Student: An arginine near the end of the target, a DUF4325 domain-containing protein from Methanosphaera, sits beside a patch of leucines and methionine. A minibinder is modelled against this site.

Target sequence: MKKIILNEIYSSHLEMSFTAEDLFTNQINNNDFSEIIIDFTGITFMSLSFTQEYVYQKTHTSKKITEIKMHEDIKPMLELVEKREK

Starting binder: SRERRRERKRRLIALMKRKIKRYLGDENPDETLRRFMNVDEDEDFTDEEMAEIFRLFMRWLARRKRQQ

A model of the two together, with the target as the first chain:
């Protein structure tokens, strides 16, 4: 199991689709761990661009993704994008 | 229809750019909007989704204005 604390690697504001690509390419899919915990501590904003790429990557990875400590202010964007994917 | 939804999306994007220019005094609203959404994606949003996107956009715009 590997834990990734987003604000230690990236910004408190996740704005670019490239940031989501980097997360999955260089932090999540670059290792042999089967389960990844993504810690959203300190993340106060997620753009539509980032969130669309994030959800796309999350649904296409072979890893088990567990999301923790998500601020209430960022949940509506994630819910919007996740509802579209269903 | 899909064509009507694409036209509504184009109108929404144009409105967002006008808001960015007006609220932030931004000379490059195209570039600024890309920090919120990828306008080049060919995605069909429903009316309900477009309303929620606009609501979230206005909250984001208010935050950026405060940071000026």
């Amino acid at each position: 199991m590997k834990k990734i604390i987003l604000n230690e690697i990236y910004s408190s504001h996740l704005e670019m689709s490239f940031t989501a690509e980097d997360l999955f390419t260089n932090q999540i899919n670059n290792n042999d761990f089967s389960e990844i915990i993504i810690d959203f501590t300190g993340i106060t904003f997620m753009s539509l661009s980032f969130t669309q790429e994030y959800v796309y990557q999350k649904t296409h990875t072979s890893k088990k993704i567990t999301e923790i400590k998500m601020h209430e202010d960022i949940k509506p964007m994630l819910e919007l994008v996740e509802k579209r994917e269903k | 229809s899909r064509e009507r939804r694409r036209e509504r999306k184009r109108r929404l994007i144009a409105l967002m750019k006008r808001k960015i220019k007006r609220y932030l005094g931004d000379e490059n609203p195209d570039e600024t909007l890309r920090r919120f959404m990828n306008v080049d994606e060919d995605e069909d949003f429903t009316d309900e989704e477009m309303a929620e996107i606009f609501r979230l956009f206005m909250r984001w715009l208010a935050r950026r204005k405060r940071q000026q």

How does it sit?

Tutor: The binder's second and third helices and the loop between them cover the target's Phe45, Leu48, Met77 and Leu80. That arginine, Arg84, meets binder glutamates, while the target's Glu15 pairs with the binder's Arg35. All structures and effects here are computed predictions about the interface, not measurements. Each step is compared with the template, the best design so far.

Student: What comes of Arg34Gln in the second helix with Glu52Asp in the third?

Tutor: The pair is predicted to be harmless, and the template stays. Neither residue at 34 touches the target steadily, and the shorter Asp52 still rests against the target's Leu80.

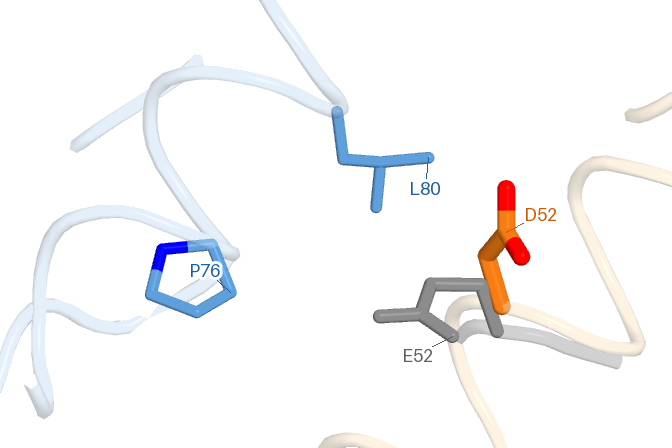
Glu52Asp near the target's Pro76 and Leu80, with the old side chain gray, the new one orange and target residues blue. These views use one predicted model apiece and draw its polar contacts as dashes; the description keeps to bonds found in a majority of the models.

Student: And Asn38Asp, in the loop?

Tutor: Predicted binding is much stronger, and this becomes the template. Both residues make a backbone hydrogen bond with the target's Ser49, so the contacts don't explain the gain. The added negative charge may suit the surroundings.

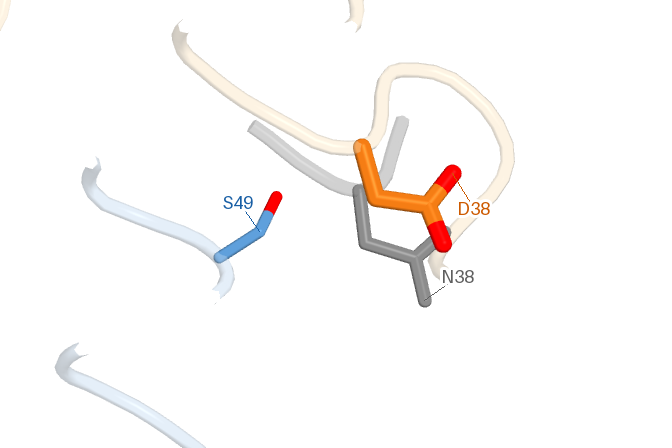
Asn38Asp beside the target's Ser49.

Student: What about Arg35Glu, in the second helix?

Tutor: It is strongly disfavored by the calculation. Arg35 lies against the target's Glu15 and forms a salt bridge with it, whereas the variant has no reliable placement on the target. Turning an attraction into a repulsion between two acids is the likely cause.

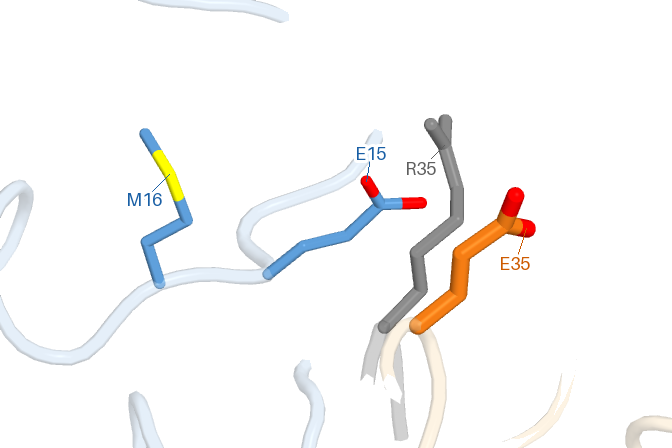
Arg35Glu with the target's Glu15 and Met16.

Student: Suppose the binder takes Phe45Leu in the loop, along with Glu52Arg.

Tutor: That is predicted to be very harmful. In the template, the binder's Phe45 leans on the target's Arg84, and Glu52 on Leu80. The variant's position is too uncertain to read new contacts. Losing a flat ring beside the arginine could matter, as could bringing a positive charge near it.

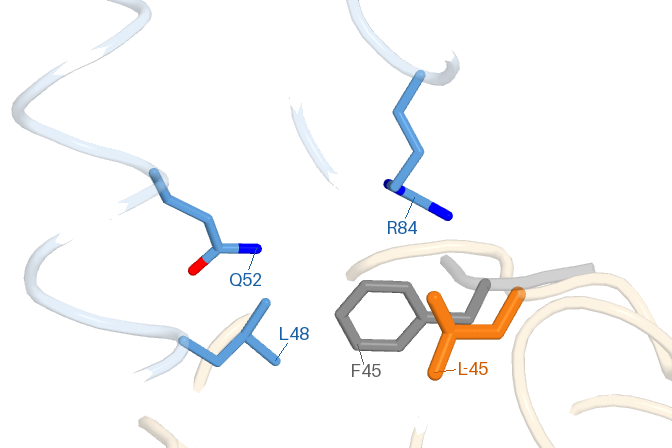
Phe45Leu among the target's Leu48, Gln52 and Arg84.

Student: How does Arg35Gln fare with Ile53Tyr, in the third helix?

Tutor: Predicted binding is far weaker, with no dependable arrangement of the chains. Glutamine cannot keep the salt bridge to the target's Glu15, and tyrosine may be too bulky where Ile53 meets the target's Leu48. Either could be responsible.

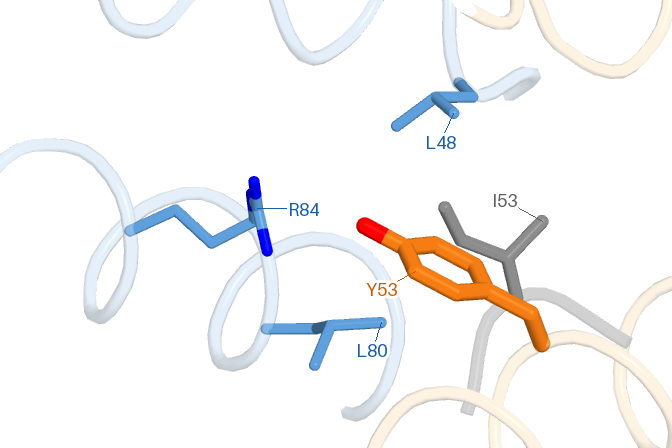
Ile53Tyr near the target's Leu48, Leu80 and Arg84.

Student: Next is Phe45His with Leu56Val, also in the third helix.

Tutor: The calculation strongly disfavors them and cannot place the binder with confidence. Histidine offers the target's Arg84 a smaller, more polar ring, and valine has less reach than Leu56, which covers the target's Pro76 and Met77. This step cannot separate the two effects.

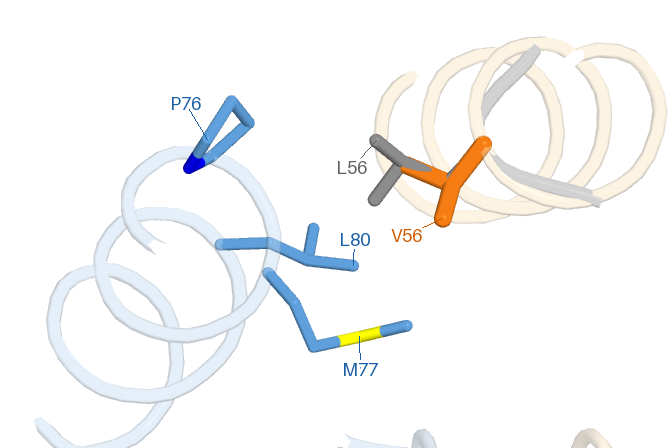
Leu56Val laid onto the earlier design's pose, with the target's Pro76, Met77 and Leu80.

Student: What of Lys9Leu in the first helix and Met50Leu in the third?

Tutor: Together they are predicted to be helpful, and both enter the template. Neither position has a steady target contact before or after. Elsewhere, the binder's Val39 takes over from Ile53 against the target's Leu48. Leucine suits helices and might steady the binder's fold, but the contacts give no clear explanation.

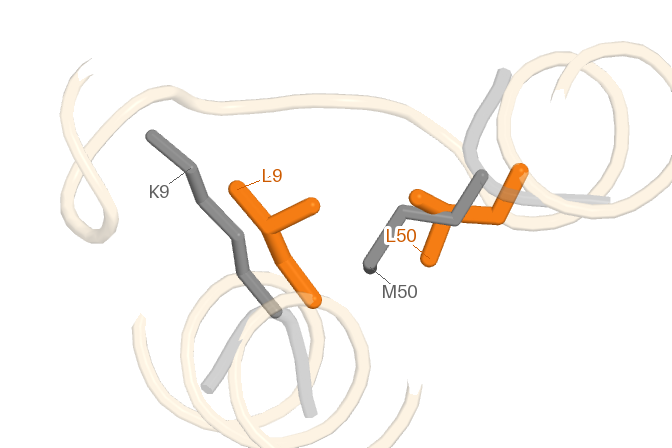
Lys9Leu and Met50Leu, with no target residue close enough to draw.

Student: And Arg34Ile with Asp38Glu?

Tutor: Predicted binding is stronger, so both are carried forward. Ile34 gains a nonpolar contact with the target's Met16, which arginine lacked. Glu38 keeps the backbone bond with the target's Ser49, now nestles against that residue, and hydrogen bonds to the side chain and backbone of Ser17. The binder's Ile53 returns to Leu48 in place of Val39 and leaves Leu80. Either substitution could account for the gain.

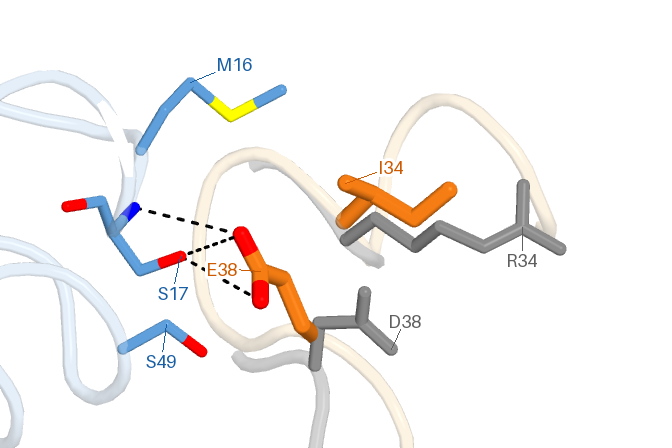
Asp38Glu and Arg34Ile with the target's Met16, Ser17 and Ser49.

Student: What does Leu56Val do alone?

Tutor: It is predicted to be very harmful. Valine keeps the target's Met77 but trades Pro76 for the target's Phe45. The binder's Phe36 gains backbone bonds to Ser49 and its Arg63 meets His13, but Ile34 loses Met16 and Arg35 loses Glu15. The shorter, branched side chain seems to shift the whole binder, at the expense of a distant edge.

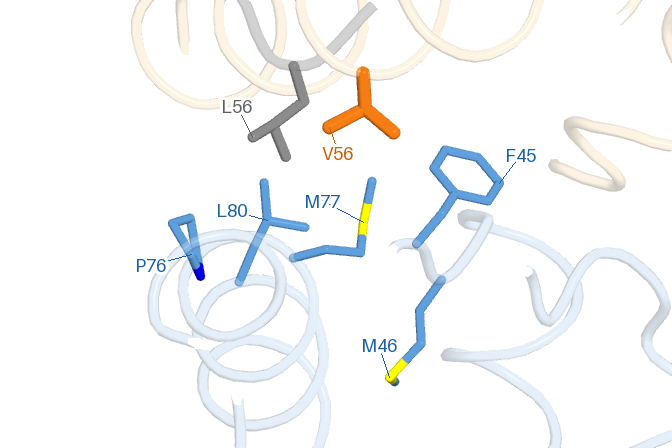
Leu56Val with the target's Phe45, Met46, Pro76, Met77 and Leu80.

Student: How about Glu49Asp, in the third helix?

Tutor: Predicted binding is weaker. Like glutamate, aspartate touches the target's Leu80 and Arg84 and forms a salt bridge with the arginine. It even adds one with Lys83, so the contacts don't explain the drop. Perhaps the shorter chain pairs at a poorer angle or suits the helix less.

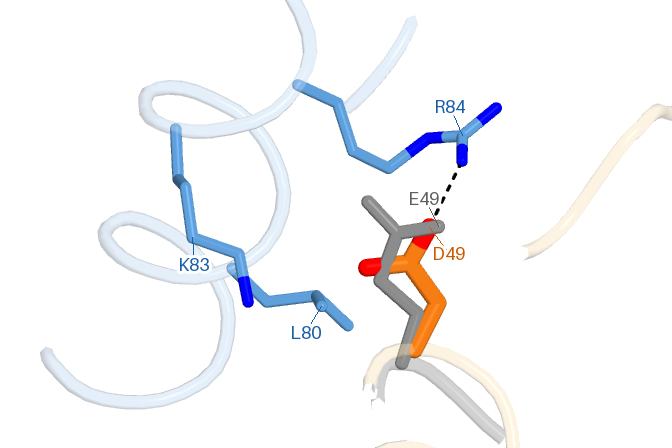
Glu49Asp beside the target's Leu80, Lys83 and Arg84.

Student: What happens with Asp44Met and Phe45Leu, neighbors in the loop?

Tutor: They are heavily disfavored by the calculation, and no trustworthy complex emerges. The template's Asp44 has a backbone hydrogen bond with the target's Arg84, and its Phe45 rests on the same residue. Methionine could in principle keep a backbone bond, but the loop may change shape. The ring is a recurring suspect, though it is not replaced alone here.

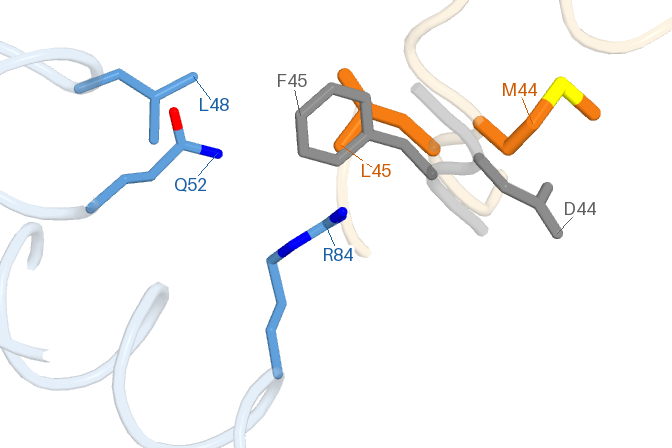
Phe45Leu and Asp44Met with the target's Leu48, Gln52 and Arg84.

Student: And Met37Ile, earlier in the loop?

Tutor: The calculation finds it very harmful. Both side chains touch the target's Leu48, so the contacts leave this unexplained. Isoleucine branches next to the backbone and may fit this spot less well than flexible methionine.

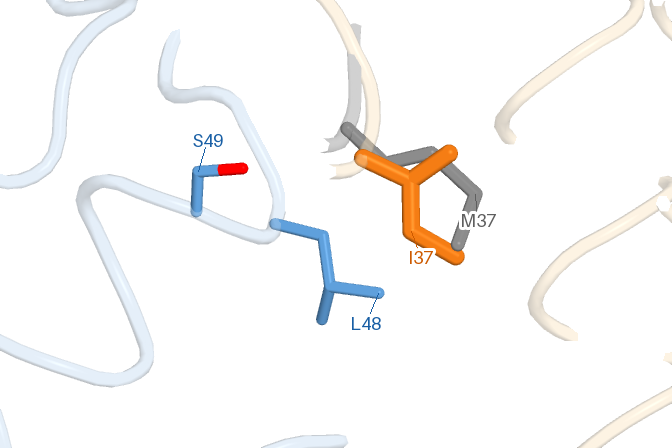
Met37Ile near the target's Leu48 and Ser49.

Student: What follows from Glu38Asp?

Tutor: It is predicted to be harmless, with no real gain, so the template keeps Glu38. Aspartate retains the backbone bond with the target's Ser49 but gives up the close fit there and the bonds to Ser17. Val39 again replaces Ile53 at the target's Leu48. Glutamate's extra contacts thus seem dispensable, which points to Ile34 as the source of their earlier joint gain.

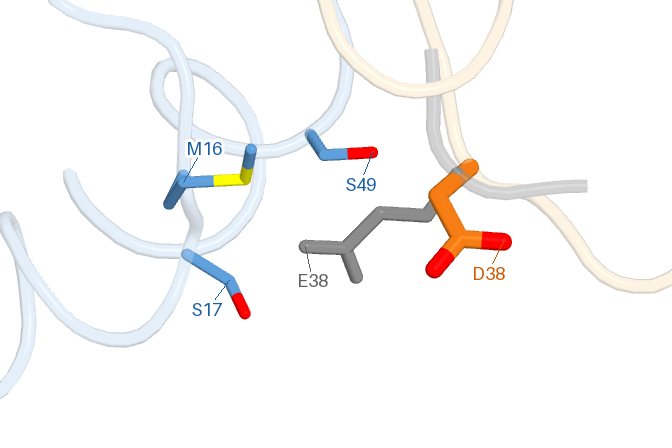
Glu38Asp with the target's Met16, Ser17 and Ser49.

Student: What about Arg35Met with Met37Lys?

Tutor: Predicted binding is much weaker, and the binder has no convincing position. Methionine cannot form the salt bridge with the target's Glu15, while lysine brings a charge to where Met37 touches the target's nonpolar Leu48. Both are plausible causes.

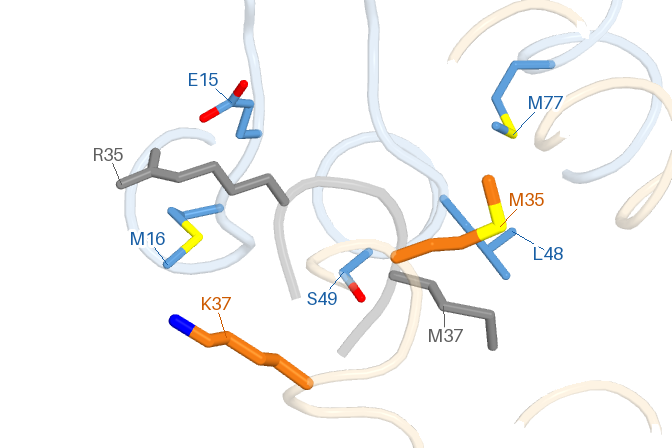
Arg35Met and Met37Lys laid onto the earlier design's pose, with the target's Glu15, Met16, Leu48, Ser49 and Met77.

Student: And Glu43Leu in the loop, combined with Glu49Asp?

Tutor: This combination is strongly disfavored by the calculation. Leu43 only grazes the target's Gln52, whereas Glu43 has a salt bridge with Arg84. Asp49 keeps Leu80 and pairs with Lys83 but also loses Arg84, and the binder's Ile53 leaves Leu48. Glu49Asp alone costs less, suggesting that the acid at 43 matters too.

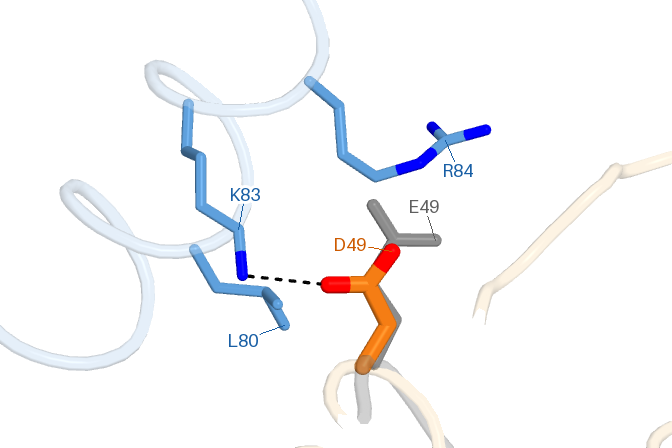
Glu49Asp with the target's Leu80, Lys83 and Arg84.

Student: What does Glu49Gln do?

Tutor: Predicted binding is far weaker. Glutamine still touches the target's Leu80 but loses both the salt bridge and the close contact with Arg84. The binder's Glu38 also loses its bond to the backbone of Ser17. Glutamine is about the size of glutamate, so the missing charge is the likely reason.

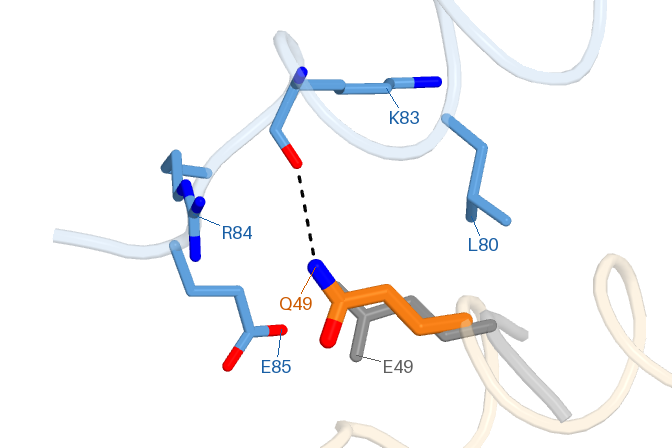
Glu49Gln near the target's Leu80, Lys83, Arg84 and Glu85.

Student: Which design comes out best overall?

Tutor: The template carrying Lys9Leu, Arg34Ile, Asn38Glu and Met50Leu relative to the start. Its predicted binding is much stronger than the starting binder's, and its interface is modelled with confidence.

Final binder: SRERRRERLRRLIALMKRKIKRYLGDENPDETLIRFMEVDEDEDFTDEELAEIFRLFMRWLARRKRQQ

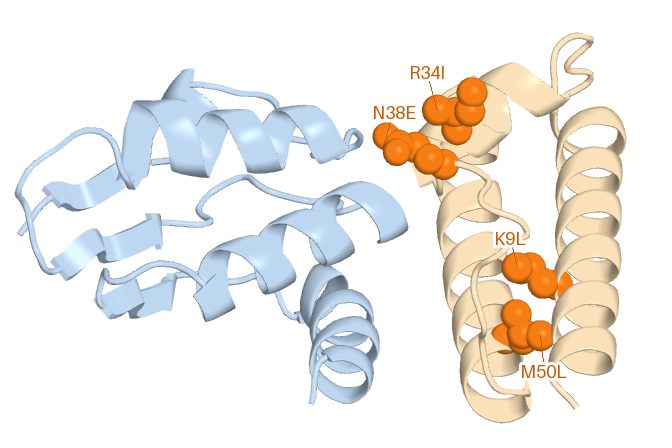
The final complex, with the target pale blue, the binder pale orange and side chains that differ from the start as orange spheres.

Student: So what does this target want from a binder?

Tutor: The predictions favor a nonpolar center with matched charges around it. In the center, the binder's Met37 and Ile53 meet Leu48, and Leu56 covers Pro76 and Met77. The binder's Phe36 and Trp60 lie against the target's Phe45, with Phe36 also bonding backbone to backbone with Leu48, though no step tests these two.

The target's Arg84 is best served by glutamates at binder positions 43 and 49, and probably by the ring of the binder's Phe45. At the other edge, the predictions favor Arg35 facing the target's Glu15, Ile34 against Met16, and either acid at 38 beside Ser49. Leucines at 9 and 50 are favored as a pair, without touching the target.

They disfavor reversing the charge at 35, shortening or neutralizing Glu49, and putting isoleucine at 37 or valine at 56, where a side chain that is merely nonpolar is not enough.